# Nanobody edits against a Halomonadaceae STAS domain-containing protein

Target, a STAS domain-containing protein from Halomonadaceae: MTTLLSMPQVSLIAQPCALAVQGDLNVNAAAELAAAGVKWLESSRLADVVLDFSGVTKASSAAISVLFEWLRACHSLGIVVTSIALSTPLERLTSLAELDALIGSPNAEA

Starting nanobody, numbered sequentially along its chain: QVQLVESGGGLVQAGGSLRLSCAASGSISTYLRVGWYRQAPGKQRELVAAILIGGRIHYADSVKGRFTLSRDNAKNTVYLQMNSLKPEDTAVYYCNVRSLENYWGQGTQVTVSS

The two are predicted to dock like this:
Amino acid sequence: MTTLLSMPQVSLIAQPCALAVQGDLNVNAAAELAAAGVKWLESSRLADVVLDFSGVTKASSAAISVLFEWLRACHSLGIVVTSIALSTPLERLTSLAELDALIGSPNAEA
Amino acid sequence: QVQLVESGGGLVQAGGSLRLSCAASGSISTYLRVGWYRQAPGKQRELVAAILIGGRIHYADSVKGRFTLSRDNAKNTVYLQMNSLKPEDTAVYYCNVRSLENYWGQGTQVTVSS
Repeated sequence: MTTLLSMPQVSLIAQPCALAVQGDLNVNAAAELAAAGVKWLESSRLADVVLDFSGVTKASSAAISVLFEWLRACHSLGIVVTSIALSTPLERLTSLAELDALIGSPNAEA
Repeated sequence: QVQLVESGGGLVQAGGSLRLSCAASGSISTYLRVGWYRQAPGKQRELVAAILIGGRIHYADSVKGRFTLSRDNAKNTVYLQMNSLKPEDTAVYYCNVRSLENYWGQGTQVTVSS
């Protein structure tokens, strides 16, 4: 495992087929973490990856933004995301946001 | 581009069961959301069930307890097991995959006779 980025409140760790976040992923850290993860994914030549946010200690839109940045990168690079692990706070936040978008619109896009 | 192929629809008596399948051209675990919508004649398309980010499954209240959504990542396929079917479940059922964009299947007709 390799530490890709170490900031005061959050770290980005690369494992053989996983990209893991540990700590408080706040708005101040998000851009640097997103960029570091994208750079690693681009150079990795992986067929598959796990995105591991189980170590993210707080629910935040910044963490969701980083998750989406990496999902976009994996899609563009042809890397299959085999699993997304979320901490309980993040799982609740992402599920509520997705349901609000789906259920709050009686006209689902065709 | 993602291509989705639905199968398993048909005509069934009330109280019966059907299993819908949706095979995807890419890994379904790459997608933010995978699931099923349905549209009855003259009505708006509505969500039936979906697998959300992180793997949690949401069901519409009208189908909860009767329908079961599952996936087989090795086959890039998601299944909707529909039990205790009612005439109100009659609709065209669409597989939906959400990534950066929405992808829809062609739809499969489910008809439940009373």

All structures, and every gain, loss or tie in binding, are computed rather than measured.

## CDR1 and CDR2 at the target's V81 and E98

Relative to the starting design, S27→W/I53→K is predicted to weaken the association. Binder S27 has no steady contact, whereas I53 packs against target I84 and E98, with its backbone hydrogen-bonded to E98. The variant has no reliable pose. A charged lysine beside nonpolar I84 is a plausible cause, though the tryptophan may contribute.

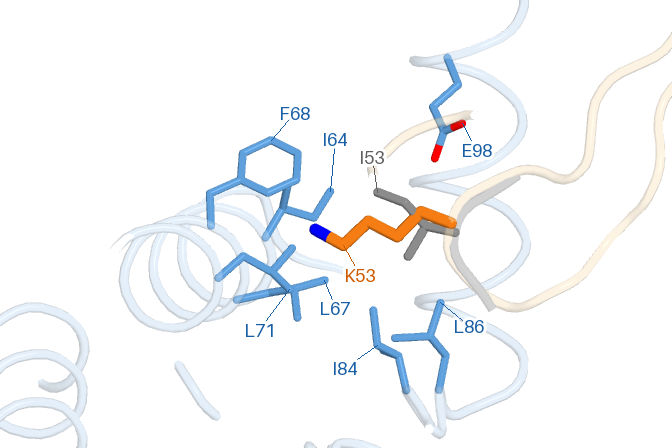
I53→K laid onto the earlier pose near target F68, I84 and E98, with the old side chain gray, the new one orange and target residues blue. Each close-up shows one of several predicted models, with close polar atoms joined by dashes; some don't hold up in repeat predictions, and the text doesn't count them.

S29→A/T30→G also lowers predicted affinity. Both original CDR1 residues hydrogen-bond to the backbone of target V81. Alanine and glycine lack their hydroxyl groups, which may be why no convincing complex emerges.

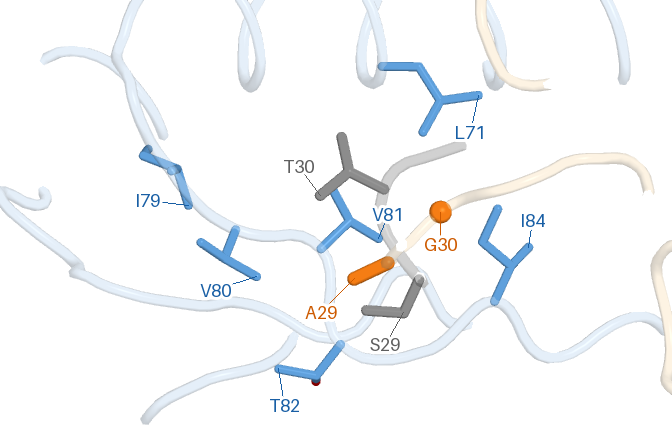
S29→A/T30→G beside target V80, V81 and T82.

R33→K/L52→D renders the binder less potent in the prediction. Binder R33 rests on target L102, and L52 on target S95. The new pose is uncertain, but aspartate would put a negative charge near target E98, a likely penalty.

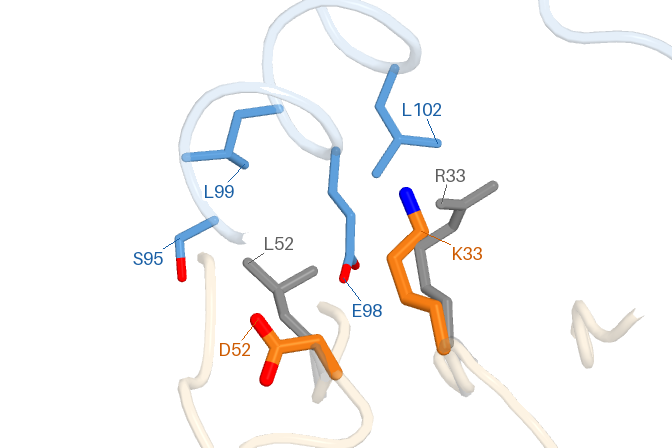
R33→K/L52→D laid onto the earlier pose, with target S95, E98, L99 and L102.

S29→N/I53→L and the working design, still the starting sequence, are computed to be about equivalent. N29 only grazes target V81, losing the serine's hydrogen bond. L53 keeps its backbone bond to target E98 and trades I84 for F68. Binder R33 gains packing on target E98, and R56 a bond to target S95. Losses and gains may cancel, and neither edit is kept.

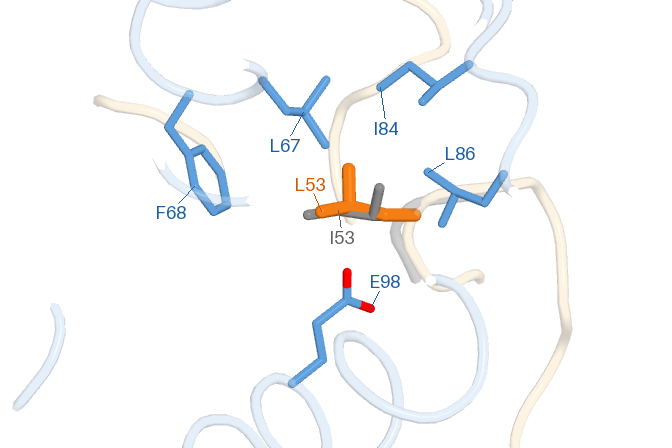
I53→L among target F68, I84 and E98.

## The loops along the target's helices

With G54→Q/L100→R, the binder is expected to bind worse. G54 in CDR2 lies just within reach of target I84, L86 and E91, while L100 in CDR3 packs against target R72. No pose can be trusted afterward. Glutamine may crowd the first site, and arginine would face a like charge at the second.

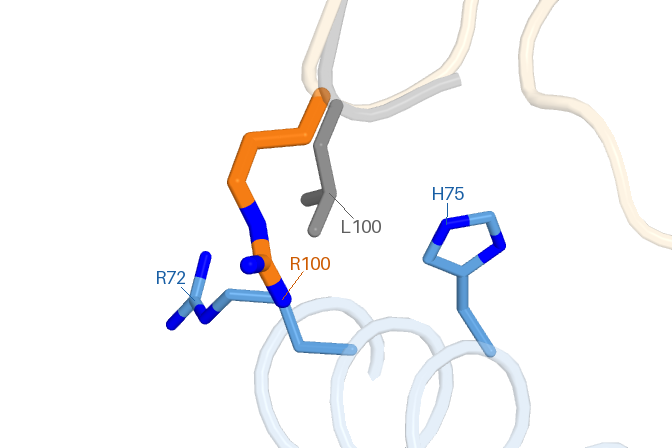
L100→R laid onto the earlier pose beside target R72 and H75.

The modelled effect of I53→N/H58→M is unfavorable, and the binder's placement becomes unclear. Asparagine puts a polar amide where I53 meets nonpolar target I84, and methionine replaces the ring resting on target L99. Either could account for the loss.

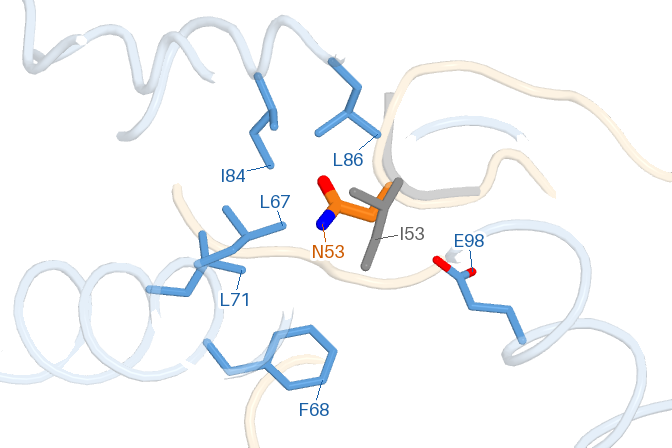
I53→N laid onto the earlier pose near target F68, I84 and E98.

T30→D/H58→F weakens the predicted association and yields no dependable complex. Unlike threonine, aspartate cannot donate a hydrogen bond to the backbone of target V81. Phenylalanine ought to suit target L99 chemically, but its own effect cannot be separated here.

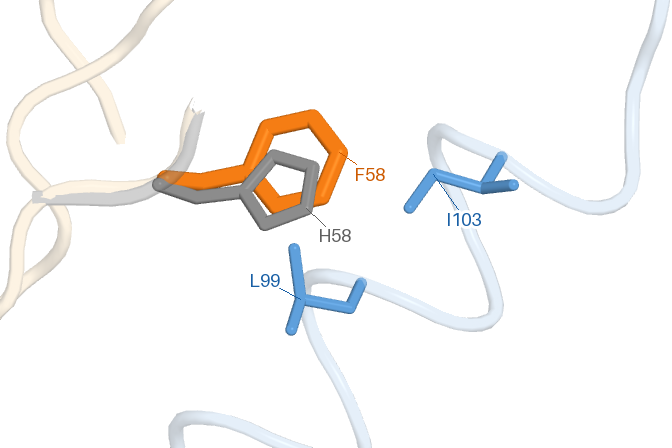
H58→F laid onto the earlier pose beside target L99 and I103.

L52→H alone reduces computed affinity. The leucine packs against target S95, and with histidine the binder no longer settles into a clear position. A rigid, more polar ring appears to fit poorly against this helix.

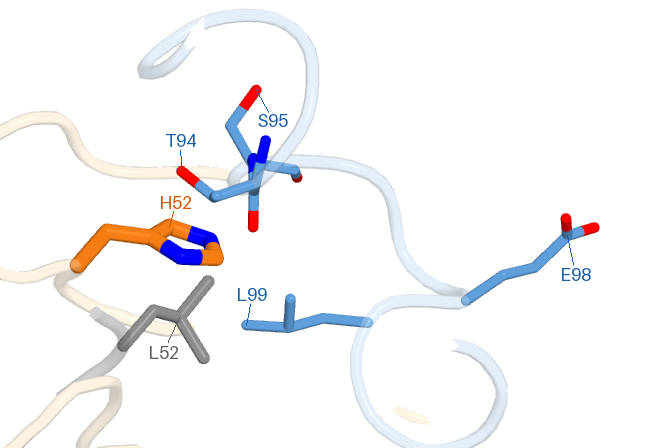
L52→H beside target T94, S95, E98 and L99.

T30→I/N102→L leaves predicted potency about where it is. I30 exchanges the hydrogen bond to target V81 for packing on target L71 and V81, apparently a fair trade. Binder position 102 only brushes the target's tail, before and after. Binder S29 gains a bond to target H75, and R56 packs on target E91. The edits are not retained.

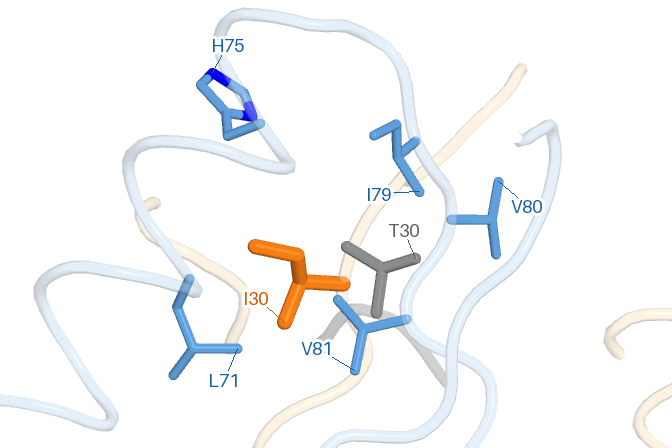
T30→I near target L71, H75 and V81.

Against the working design, T30→N/G54→I is modelled as weaker, with no well-defined pose. Asparagine may not reproduce the threonine's bond to target V81, and isoleucine adds bulk where glycine lies near target I84 and L86.

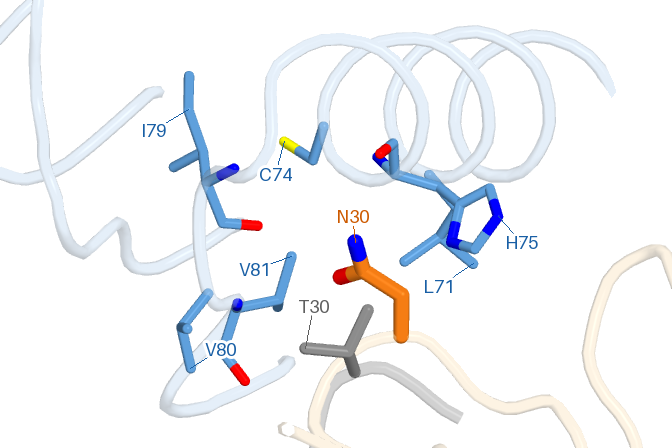
T30→N laid onto the earlier pose near target L71, V80 and V81.

As for R56→Y, the binder ends up binding worse in the prediction, and its pose is unresolved. R56 only skims target E91, S95 and L99, so packing explains little. Its positive charge near E91 may matter more than these light contacts suggest.

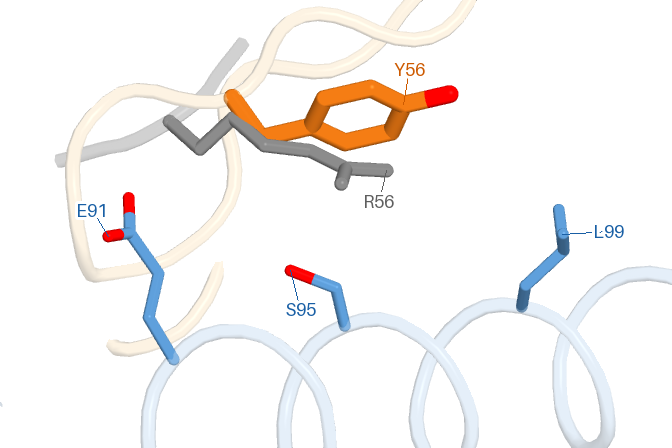
R56→Y beside target E91, S95 and L99.

## CDR3 and the loops beside it

Y31→G/L100→F has a favorable predicted effect and becomes the working design. Binder position 31 makes no lasting contact with either side chain. Where L100 packs only on target R72, F100 spreads across target L71, R72 and H75. Binder R33 also gains a salt bridge to target E98, and framework Y37 bonds to the backbone of target L102. The broad ring is a plausible contributor, but glycine could also help by reshaping CDR1.

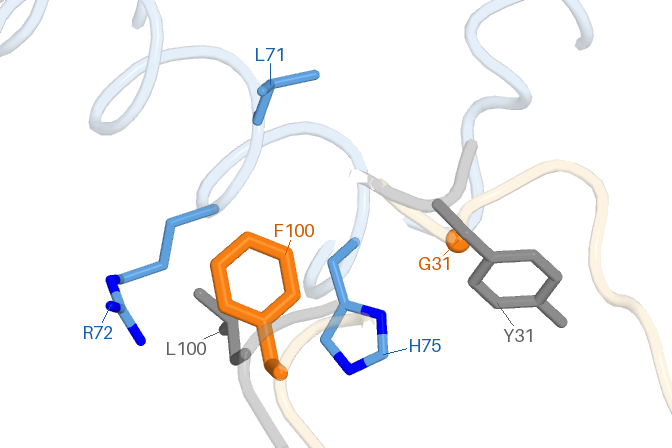
Y31→G/L100→F with target L71, R72 and H75.

Relative to this working design, R33→H/F100→D greatly weakens the computed association, leaving no credible pose. Histidine is probably too short and too weakly charged to keep the salt bridge to target E98. Aspartate could in principle pair with target R72, but cannot replace the ring's packing on L71, R72 and H75.

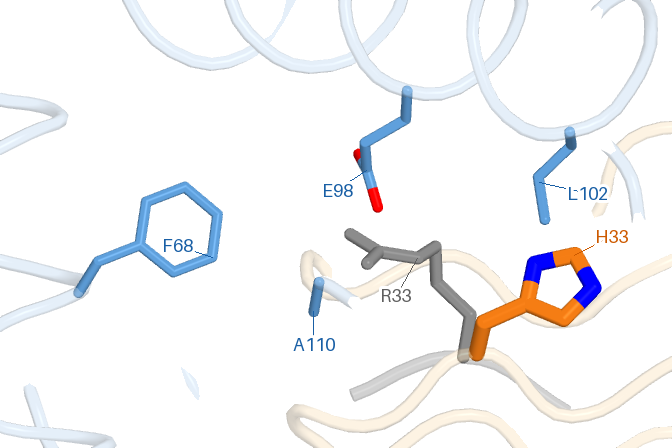
R33→H laid onto the earlier pose near target F68, E98 and L102.

R98→A/F100→L sharply lowers predicted affinity, and the binder cannot be placed reliably. Binder R98 hydrogen-bonds to the backbone of target A101 and S105 and packs on target L102, reach that alanine lacks. Restoring leucine also gives up the aromatic ring, so both edits may cost something.

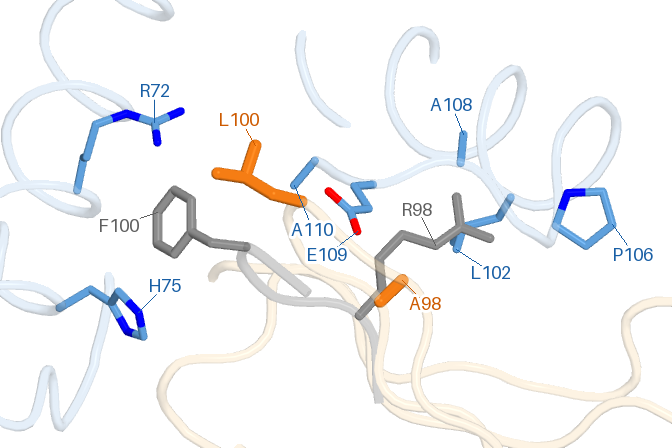
R98→A/F100→L laid onto the earlier pose, with target R72, H75, L102 and P106.

I53→V/N102→V makes the binder far less potent in the model, with its pose again in doubt. In the working design, I53 reaches target F68, I84 and E98, and binder N102 bonds to the backbone of target A108. Valine may underfill the first site, and it has no polar side chain for the second.

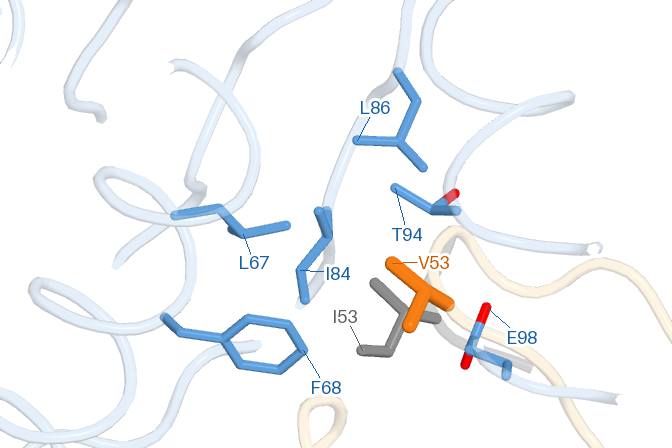
I53→V laid onto the earlier pose among target F68, I84 and E98.

T30→R/R33→A is predicted to be much stronger than the working design and takes its place. Binder T30 has by now lost steady contact, whereas R30 lies along target V81, T82 and S83 and forms a backbone-to-backbone hydrogen bond with V81. A33 still touches target L102 but gives up the salt bridge to E98, and I53 gains packing on target T94. That bridge is evidently dispensable in this pairing, although the gain cannot be assigned to either edit alone.

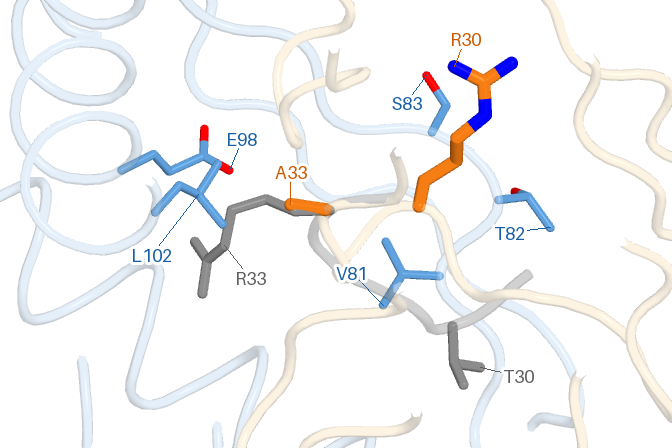
T30→R/R33→A with the old binder laid onto the new pose, showing target V81, T82, S83, E98 and L102.

## The surface around the target's F68 and E98

With L52→V/I53→L, the binder is expected to bind far worse. V52 keeps target E98 and L99 but loses S95. L53 keeps target F68, T94 and the backbone bond to E98 but loses I84. Leucine at 53 is tolerated alongside S29→N, so the shorter residue at 52, or a tighter fit in the present design, may be responsible.

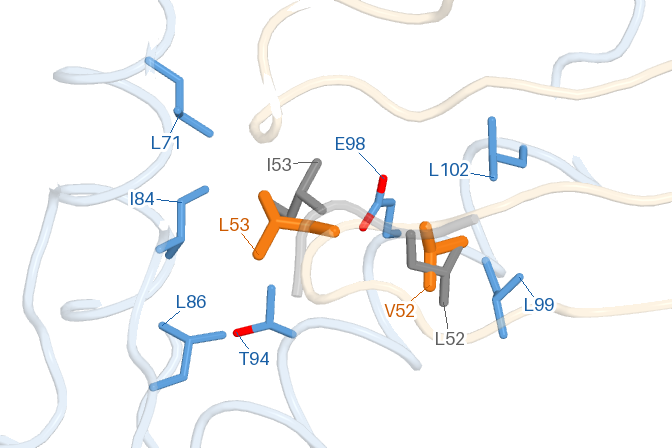
L52→V/I53→L with target I84, T94, E98 and L99.

S99→W is favorable for predicted binding and is carried forward. The binder's serine makes no stable contact. Tryptophan packs against target F68, E98, A101 and L102 and hydrogen-bonds to E98, so its large ring with one donor seems well matched to a nonpolar patch bordered by an acid. Binder E101 also gains contact with target H75, and N102 bonds to the backbone of target A108. As the only edit, W99 gets the credit.

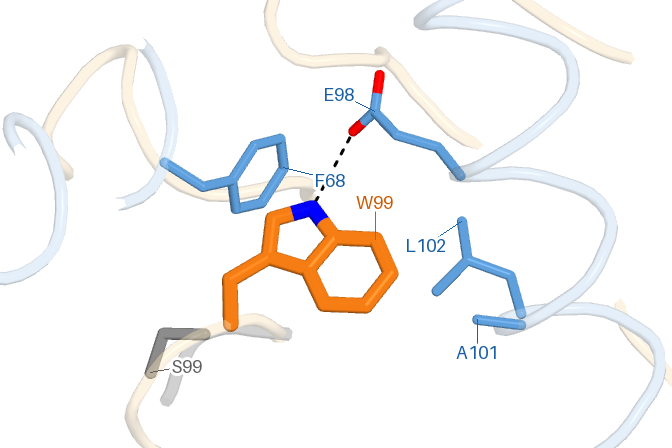
S99→W among target F68, E98, A101 and L102.

Relative to the working design, L52→T/G54→Y strongly weakens the predicted association. T52 bonds to target E98 but loses the leucine's packing on S95 and L99. Y54 reaches target L67, I84, L86 and T94, far beyond the glycine's light touch. The pose shifts, however, and binder S29 and R30 lose their hold on target V81. New contacts from binder A50, I53 and R56 apparently do not compensate.

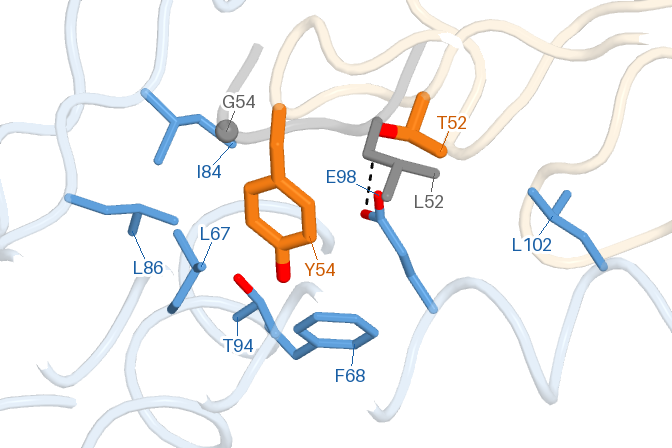
L52→T/G54→Y with target L67, I84, L86, T94 and E98.

## The whole interface

The best design combines T30→R/Y31→G/R33→A/S99→W/L100→F. It has a confidently modelled interface and is predicted to bind far better than the start.

Final sequence: QVQLVESGGGLVQAGGSLRLSCAASGSISRGLAVGWYRQAPGKQRELVAAILIGGRIHYADSVKGRFTLSRDNAKNTVYLQMNSLKPEDTAVYYCNVRWFENYWGQGTQVTVSS

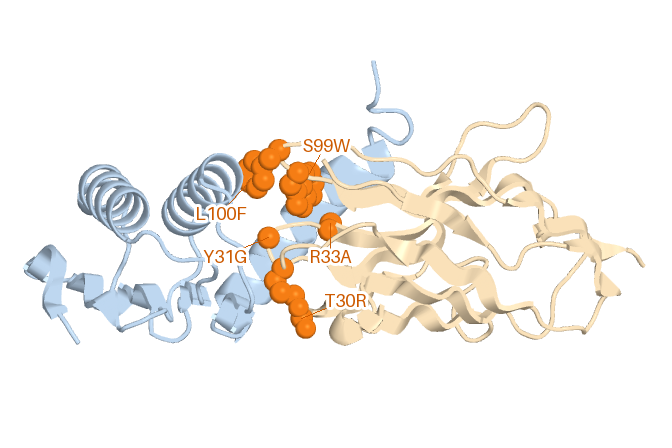
The final complex, with the target pale blue, the binder pale orange and the side chains that differ from the start as orange spheres.

The predictions favor aromatic side chains in CDR3: W99 against target F68, E98, A101 and L102, and F100 against target F68, L71, R72 and H75. Around them, binder R98 and N102 bond to the backbone of the target's tail, E101 bonds to target H75, and framework Y37, R45 and W104 gather on target P106. In CDR1, they favor S29 and R30 holding the backbone of target V81, together with small residues at 31 and 33.

In CDR2, they favor leucine at 52 along target S95, E98 and L99, isoleucine at 53 against target F68, I84 and T94, and glycine at 54. Arginine at 56 forms a salt bridge with target E91 despite nearby R92, and H58 rests on target L99.

They disfavor charged residues at binder position 100, polar or shorter ones at 52 and 53, added bulk at 54, and tyrosine at 56. Most of these warnings come from paired edits, and only L52→H and R56→Y show a predicted loss in isolation. Extra packing in one loop is not favored when it comes at the cost of the hold on target V81.